A nanobody against a fungal acylphosphatase

How does a binder hold on to a surface with few side chains to grip? The site on this acylphosphatase, from the Leotiomyceta, is made of loops together with parts of helices and strands, and it is rich in glycine and glutamate. A partner has to work with exposed backbone, scattered negative charges and only small patches of nonpolar surface.

Target sequence: MSKRIAFTVSGEVQGVSYRYFAKKKADGYGLIGWVRNTDDEKVTGEVQGPSSEISKFVEDLNQGPSAAKVSGVEQKELDVKSEGKEEGGFNVVK

Starting binder, a 114-residue nanobody (VHH): QVQLQESGGGLVQAGGSLRLSCAASGSISSDAFMGWYRQAPGKQREFVAISYSGGRNRAGSVKGRFTISRDNAKNTVYLQMNSLEPEDTAVYYCNVRQGNDSYWGQGTQVTVSA

A model of the two together, with the target as the first chain:
Amino acid sequence: MSKRIAFTVSGEVQGVSYRYFAKKKADGYGLIGWVRNTDDEKVTGEVQGPSSEISKFVEDLNQGPSAAKVSGVEQKELDVKSEGKEEGGFNVVK
Amino acid sequence: QVQLQESGGGLVQAGGSLRLSCAASGSISSDAFMGWYRQAPGKQREFVAISYSGGRNRAGSVKGRFTISRDNAKNTVYLQMNSLEPEDTAVYYCNVRQGNDSYWGQGTQVTVSA
């Protein structure tokens, strides 16, 4: 089943290679979407793909890279983007 | 146990097309993820496309040029590669994932000449 979520990661999550950690995980799962830092020191993004792989990705977001201290991950279900309107790959954006 | 056989690679001029096939032997679920990754010399293996129940994902570098499709009756996934560029030169690997298992083919070489 295809799923798309928005996520927001709170904690000590900027300046610790969090976005590249997320990209590496998403690429390995074949997920598409994007991730960025926020002005209020969080990490946010969107991810689309198989529900089971998204669940693994969210588990990885809760763990974070070794230098991070994750205090929470918020999710919101979104409509799936149809073919041609989706991102190509999973991108770190500014 | 799942075994994968890629075919359809070869040498093609820029602008040309190729169609890769990956036939899976053994028992695979219709819910299995089937897809393609590629590795160019000196580079890390990268995601190309995945087909799963309810959708398909593609890497940005191939969006609009490559199309993944799947025939569950034949346990086969296809990659139609159009408008090939020299940068698409790589070994293309089939990947199947089901449950906690991940299976890889031995790869098929795609070479795109200028």
């Amino acid at each position: 089943m295809s799923k798309r979520i928005a996520f927001t990661v709170s904690g000590e999550v900027q300046g610790v290679s969090y976005r590249y950690f997320a990209k590496k995980k998403a690429d390995g799962y074949g997920l598409i979407g994007w991730v960025r830092n926020t002005d209020d020191e969080k990490v946010t993004g969107e991810v689309q793909g198989p529900s089971s792989e998204i669940s693994k990705f969210v588990e990885d977001l809760n763990q974070g890279p070794s230098a991070a201290k994750v205090s929470g991950v918020e999710q919101k279900e979104l409509d799936v983007k149809s073919e041609g309107k989706e991102e190509g790959g999973f991108n770190v954006v500014k | 146990q799942v075994q994968l056989q890629e075919s359809g690679g070869g040498l093609v001029q820029a602008g040309g097309s190729l169609r890769l096939s990956c036939a899976a032997s053994g028992s695979i679920s219709s819910d299995a993820f089937m897809g393609w990754y590629r590795q160019a010399p000196g580079k890390q293996r990268e995601f190309v496309a995945i087909s799963y129940s309810g959708g398909r994902n593609r890497a940005g570098s191939v969006k609009g040029r490559f199309t993944i499709s799947r025939d569950n009756a034949k346990n086969t996934v296809y990659l139609q590669m159009n408008s090939l560029e020299p940068e698409d030169t790589a070994v293309y690997y089939c990947n199947v994932r089901q449950g906690n298992d991940s299976y890889w083919g031995q790869g098929t070489q795609v070479t795109v000449s200028a």

Residues are numbered sequentially along each chain, without an antibody numbering scheme. Every structure and outcome here is computed, and none rests on a measurement of binding. Each mutant is made from the current lead and compared with it, beginning with the starting design. All substitutions are in the binder.

What does R58→S, in CDR2, do?

Prediction: Affinity is much lower, and the mutant has no reliable placement on the target. In the lead, binder R58 makes a backbone-to-backbone hydrogen bond with target G89. Serine has the same backbone groups, so that contact does not explain the loss. One possibility is that a longer side chain helps hold this stretch of the binder in shape.

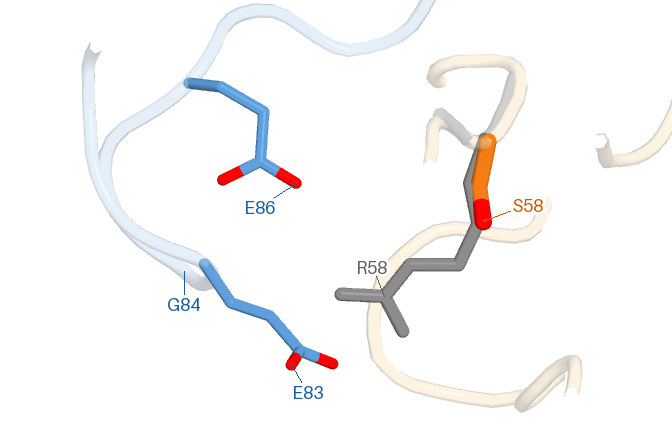
R58→S laid onto the earlier design's pose near target E83, G84 and E86, with the old side chain gray, the new one orange and target residues blue. Only one of the repeated predictions is pictured each time, with dashes for its possible hydrogen bonds; the text follows the consensus of the predictions, so the two can differ.

How do R56→H in CDR2 and G99→Q in CDR3 fare together?

Prediction: The pair underperforms in silico. Binder R56 forms a salt bridge with target E83, whereas the shorter, mostly neutral histidine finds no lasting contact. Neither does Q99, where glycine grazed target K56. Binder K63 and R97 also stop packing against target G84 and Y29, respectively. The missing salt bridge is a plausible cause, though the substitutions cannot be separated.

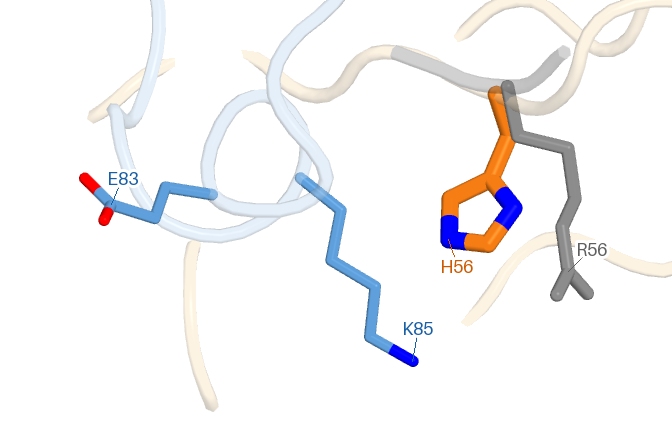
R56→H with target E83 and K85.

What happens with G54→A, in CDR2?

Prediction: The modelled interaction gets much weaker, leaving the binding arrangement uncertain. Binder G54 only brushes target S2, so there is little direct contact to lose. Glycine can adopt backbone angles that are costly for other residues, and the loop may need that freedom, or may lack room for even a methyl group.

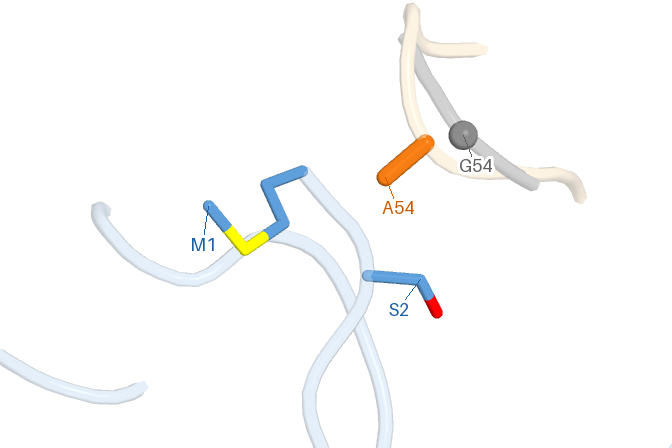
G54→A laid onto the earlier design's pose, with target M1 and S2.

How does the binder respond to I50→Y, in CDR2?

Prediction: This is a large predicted loss, with no dependable model of the complex. Binder I50 rests against target G30, which has no side chain and lets a compact nonpolar group approach the backbone. Tyrosine's long ring and polar tip probably fit that spot poorly.

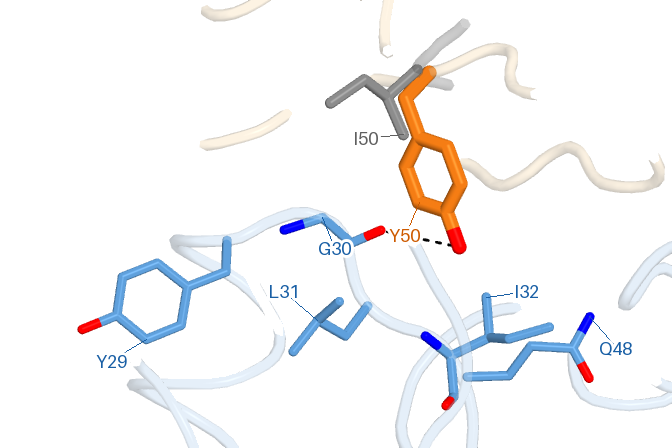
I50→Y with target Y29, G30, L31, I32 and Q48.

What comes of combining Y52→R and G54→N in CDR2?

Prediction: The combination is predicted to be very harmful, and its position on the target is unresolved. Binder Y52 lies against target S2, G49 and P50 and hydrogen-bonds to S2. A flexible, charged arginine is an unlikely stand-in for that flat ring. Asparagine also displaces the glycine beside target S2, where alanine already fares badly, so either change could be responsible.

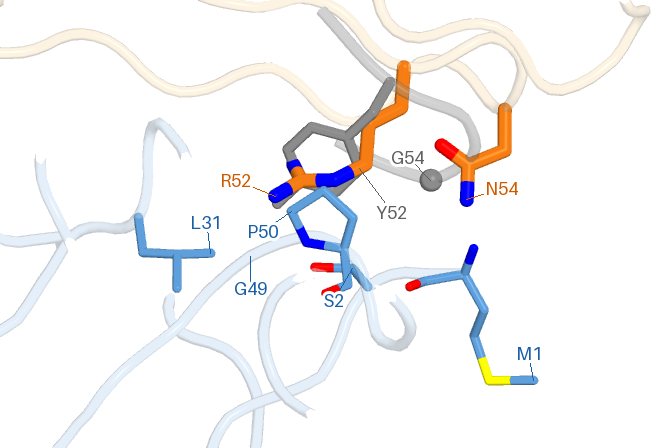
Y52→R and G54→N laid onto the earlier design's pose, with target M1, S2, L31, G49 and P50.

What is the effect of R58→Y in CDR2 with R97→Q in CDR3?

Prediction: Predicted affinity is far lower, and no trustworthy arrangement emerges. Binder R97 hydrogen-bonds to the backbone of target G28 and Y29, packs against Y29 and forms a salt bridge with target E53. Glutamine lacks both its reach and its charge. The bond from binder position 58 to target G89 uses only backbone atoms, so suspicion falls on Q97, although this pair cannot settle the matter.

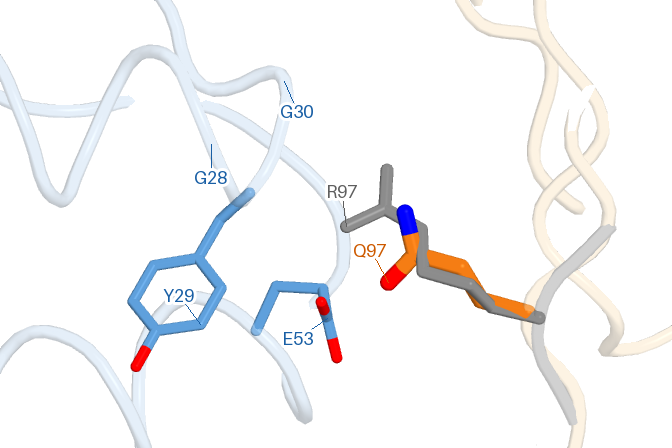
R97→Q laid onto the earlier design's pose, with target G28, Y29, G30 and E53.

How do F33→L in CDR1 and R58→Q in CDR2 perform as a pair?

Prediction: This mutant outperforms the starting design in silico by a wide margin and becomes the current lead. Binder L33 packs against target P50 and E53 as phenylalanine did, and Q58 keeps the backbone bond to target G89. Binder I50 now reaches target P50 too, while binder K63 no longer rests on target G84. The smaller leucine may let the surfaces settle closer around the proline, but neither substitution can be credited alone. Both are carried forward.

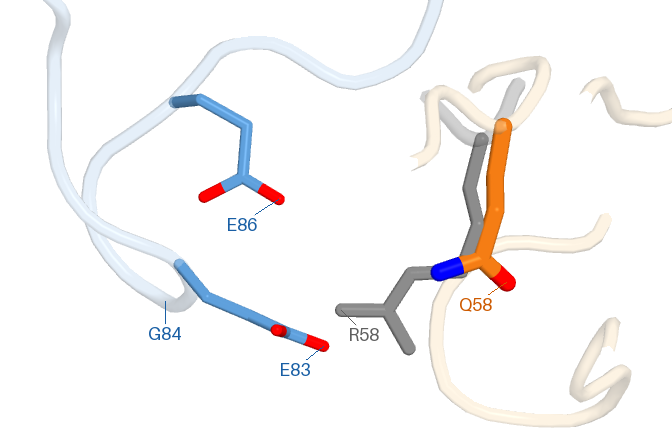
R58→Q with target E83, G84 and E86.

What does I50→Q do in this background?

Prediction: The modelled interaction becomes far weaker, and the binder cannot be placed with any certainty. In the current lead, binder I50 packs against target G30 and P50. Glutamine is of broadly similar size but ends in a polar amide, which suggests that nonpolar character matters here as well as fit.

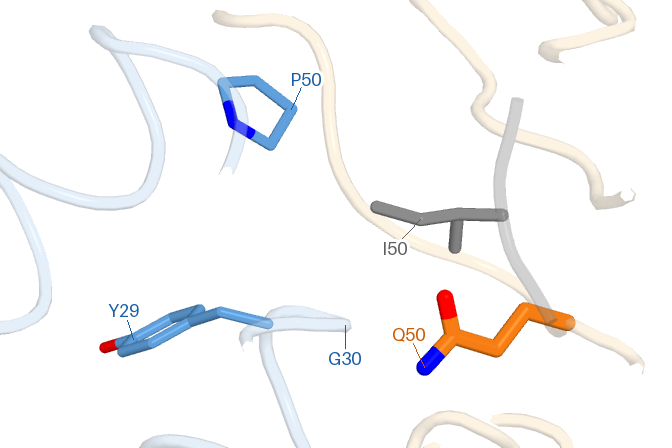
I50→Q with target Y29, G30 and P50.

How does A59→F, in CDR2, turn out?

Prediction: It underperforms badly in silico, with no convincing bound structure. Binder A59 makes only glancing contact with target G88 and G89, right beside the backbone bond made by binder Q58. A phenyl ring could prevent the chains from approaching so closely.

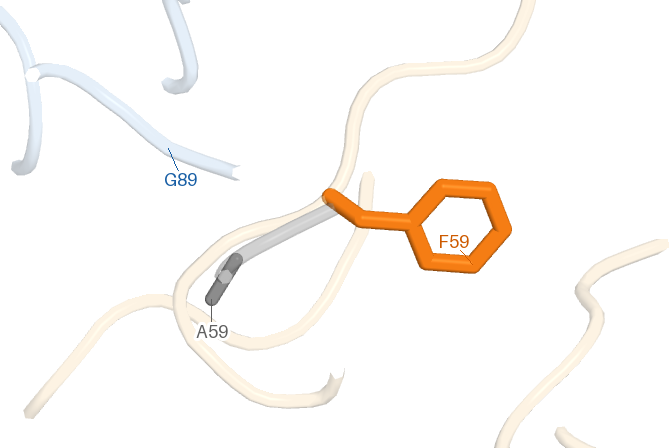
A59→F laid onto the earlier design's pose, with target G89.

What follows from Y52→V in CDR2 together with G99→W in CDR3?

Prediction: A large predicted loss follows, and the geometry of the complex is in doubt. Valine is too short to cover target S2, G49 and P50 as binder Y52 does, and it has no hydroxyl to offer. Tryptophan adds considerable bulk where binder G99 just skims target K56. This mutant does not reveal how much each contributes.

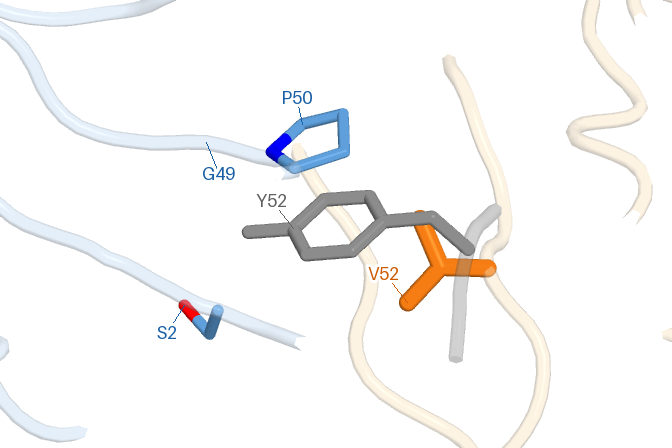
Y52→V laid onto the earlier design's pose, with target S2, G49 and P50.

What about A59→T?

Prediction: Threonine is predicted to be strongly harmful, again without a reliable placement. It is much smaller than phenylalanine, yet it too fares poorly in place of the alanine that skirts target G88 and G89. Since both a polar, branched group and an aromatic ring are disfavored, binder position 59 seems to need a very small side chain.

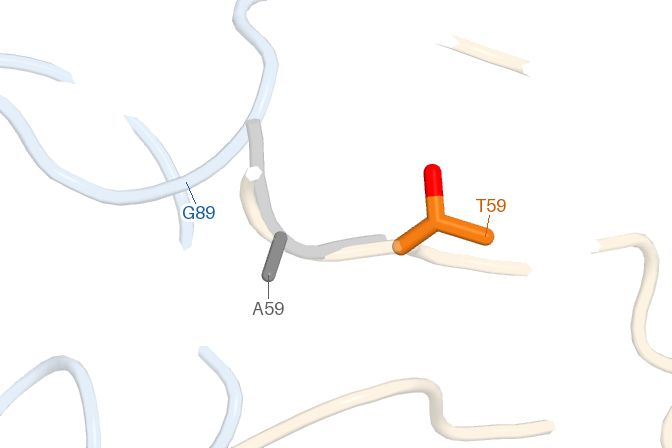
A59→T laid onto the earlier design's pose, with target G89.

How does S53→W, in CDR2, affect the complex?

Prediction: Predicted affinity is much lower, and the bound orientation is unclear. Binder S53 makes a backbone-to-backbone hydrogen bond with target M1. Tryptophan could in principle make the same bond, but its large ring system may crowd the target's N-terminus or distort the binder's loop.

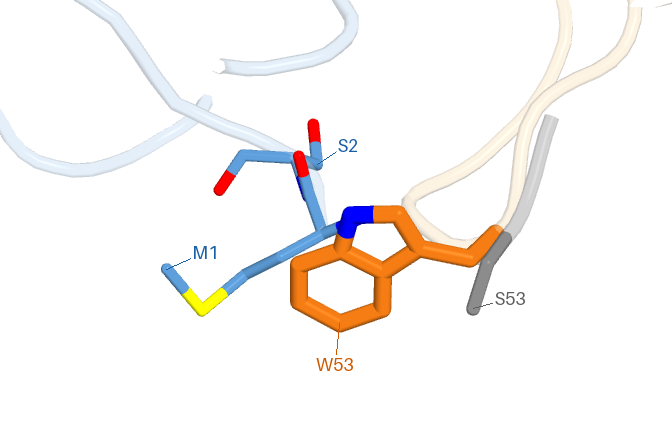
S53→W laid onto the earlier design's pose, with target M1 and S2.

What does Y52→V do by itself?

Prediction: The modelled interaction gets much weaker, and the binder sits differently on the target. The tyrosine's packing against target S2, G49 and P50 is gone, along with its hydrogen bond to S2, and valine merely grazes target G28. This substitution is therefore enough for a large predicted loss without G99→W. The ring appears to help set the binder's orientation.

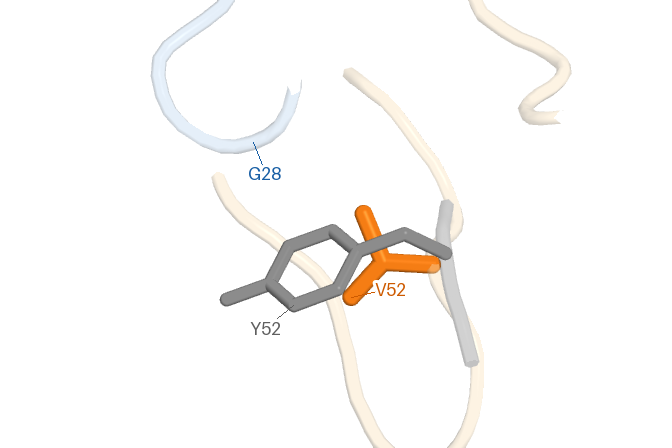
Y52→V with target G28, the old binder laid onto the new pose.

How does I50→Q fare when joined by Q58→L?

Prediction: The mutant underperforms the current lead in silico. Binder Q50 trades isoleucine's packing on target G30 and P50 for a hydrogen bond to the backbone of target Y29. Binder L58 keeps the backbone bond to target G89, and framework Y37 of the binder gains one to the backbone of target D27. The new bonds apparently do not repay the lost packing. The setback is milder than with I50→Q alone, which suggests that leucine at 58 compensates in part.

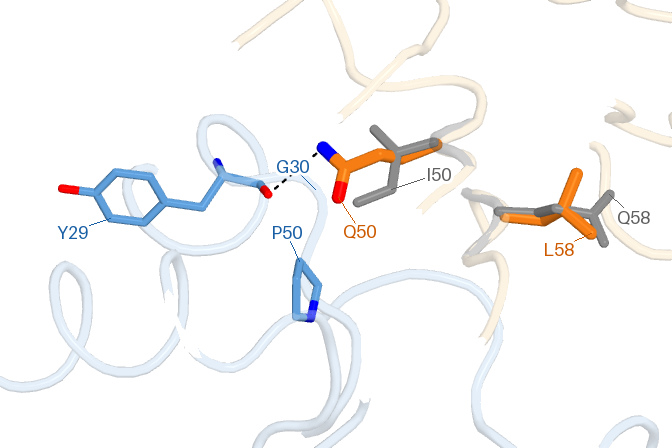
Q58→L and I50→Q with target Y29, G30 and P50.

What is the result of G99→D, in CDR3?

Prediction: The substitution is predicted to be harmless but no real help, so the current lead stays. Binder G99 lightly touches target K56, and an aspartate might be expected to pair with that lysine. Instead it makes no persistent contact with the target. The position seems to lie at the fringe of the interface.

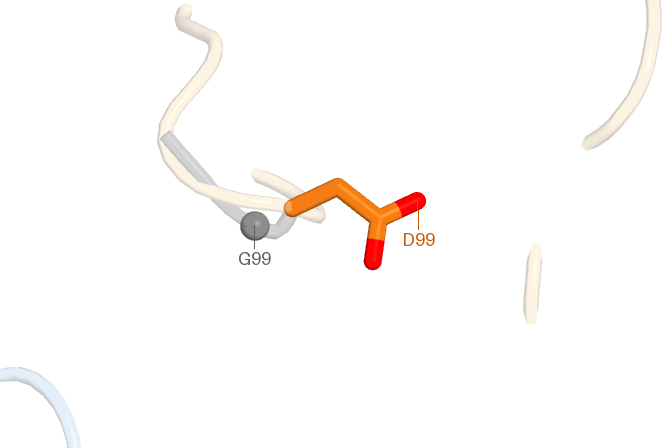
G99→D, with no target residue close enough to be drawn.

What do N57→S in CDR2 and R97→K in CDR3 do together?

Prediction: They bring a large predicted loss and leave no well-defined complex. Binder N57 hydrogen-bonds to the backbone of target G30 and Q48 and packs against target I32, a span that serine would struggle to cover. Lysine keeps the charge that binder R97 offers target E53, but it lacks the broad guanidinium group that can also bond to the backbone of target Y29. Either change, or both, may be the cause.

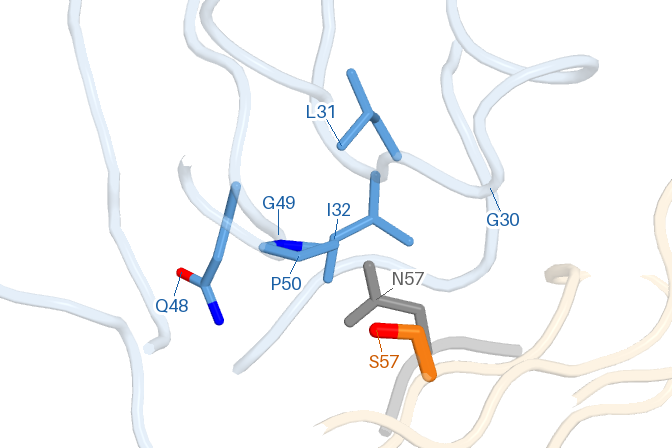
N57→S laid onto the earlier design's pose, with target G30, L31, I32, Q48, G49 and P50.

How does the binder take L33→F in CDR1 with S53→T in CDR2?

Prediction: Predicted affinity is far lower, and the binding mode is uncertain. Phenylalanine restores the starting residue where binder L33 meets target P50 and E53. Threonine adds a branch next to the backbone bond between binder S53 and target M1, which could strain the loop. Because both change at once, the result does not establish that leucine drove the earlier gain.

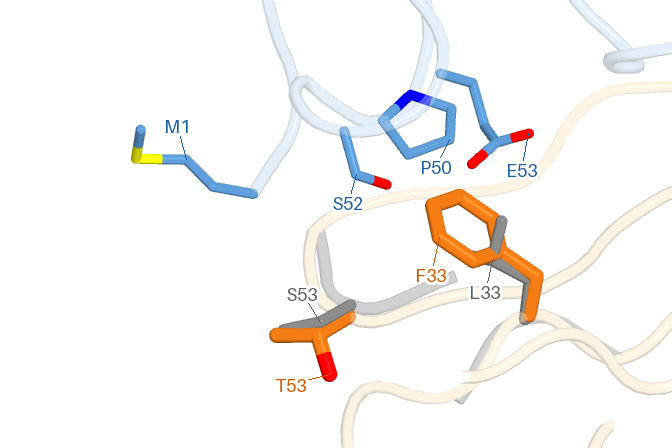
L33→F and S53→T laid onto the earlier design's pose, with target M1, P50, S52 and E53.

What happens with R97→T?

Prediction: This single substitution is predicted to be very harmful, and no credible bound arrangement is found. Short, neutral threonine cannot form the salt bridge that binder R97 makes with target E53, and it is unlikely to reach target Y29 for packing or a backbone bond. Arginine's length and charged tip both appear useful, consistent with the mutants carrying glutamine or lysine here.

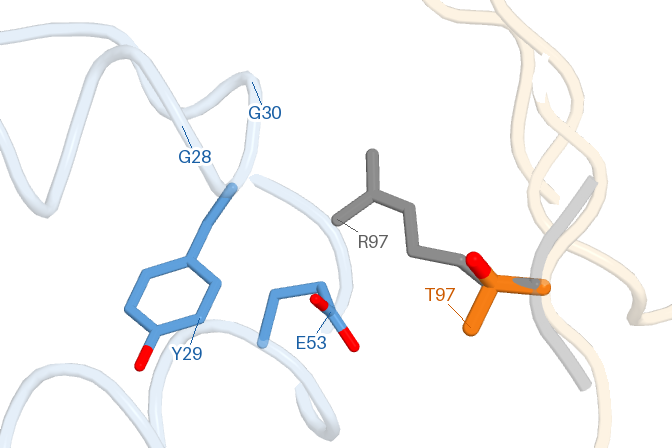
R97→T laid onto the earlier design's pose, with target G28, Y29, G30 and E53.

What does Q58→Y do?

Prediction: The modelled interaction gets stronger, and this mutant becomes the current lead. Binder Y58 makes the same backbone bond to target G89 as glutamine, so direct contacts do not explain the gain. The ring may stabilize the binder's own local structure. The result also points toward R97→Q as the problem in the earlier mutant containing Y58, although the backgrounds differ.

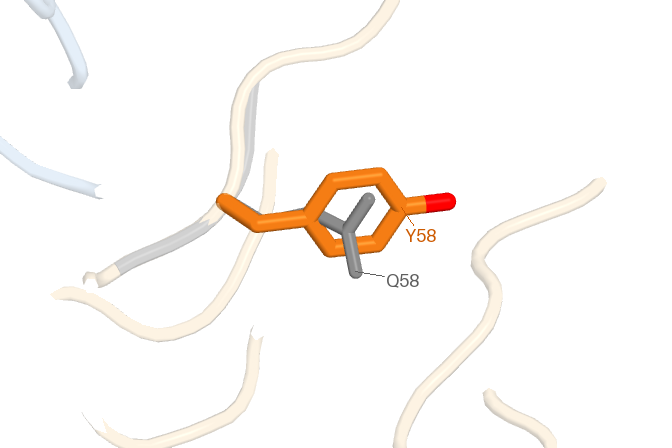
Q58→Y, with no target residue close enough to be drawn.

The best design overall is this Y58 mutant, which differs from the start by F33→L and R58→Y. It far outperforms the starting design in silico, and its interface is predicted with confidence.

Final sequence: QVQLQESGGGLVQAGGSLRLSCAASGSISSDALMGWYRQAPGKQREFVAISYSGGRNYAGSVKGRFTISRDNAKNTVYLQMNSLEPEDTAVYYCNVRQGNDSYWGQGTQVTVSA

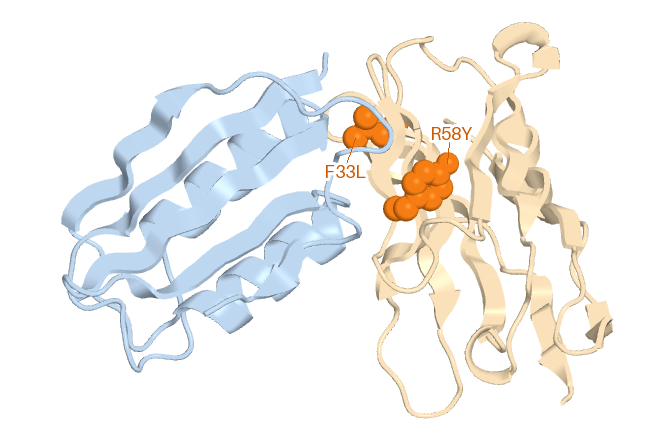
The whole final complex, with the target pale blue, the binder pale orange and the side chains that differ from the start shown as orange spheres.

So what does this target want from a binder? The predictions favor close packing around target G30, G49 and P50, supplied by a compact, nonpolar isoleucine at binder position 50 and an aromatic tyrosine at 52. Leucine at 33 joins this patch, though its separate contribution is unknown.

They also favor polar side chains that reach the target's exposed backbone and acidic groups. Binder R97 links target E53 with the backbone of Y29, and it has the clearest support. Binder N57 bonds to the backbone of target G30 and Q48, and binder R56 pairs with target E83, but both are changed only alongside other substitutions. In the final model the framework contributes too, with binder Y37, Q44, F47 and K63 meeting target G28, K24, D27/G30 and E86/E87, respectively. Binder position 58 bonds to target G89 through its backbone and accepts several larger side chains, with tyrosine preferred to glutamine and serine disfavored.

The predictions argue against enlarging binder S53, G54 or A59, putting a polar or bulky group at 50, removing the ring at 52, or shortening R97. An acidic residue at 99 brings no predicted benefit. On this glycine-rich surface, the models reward a close fit that keeps the backbone within reach.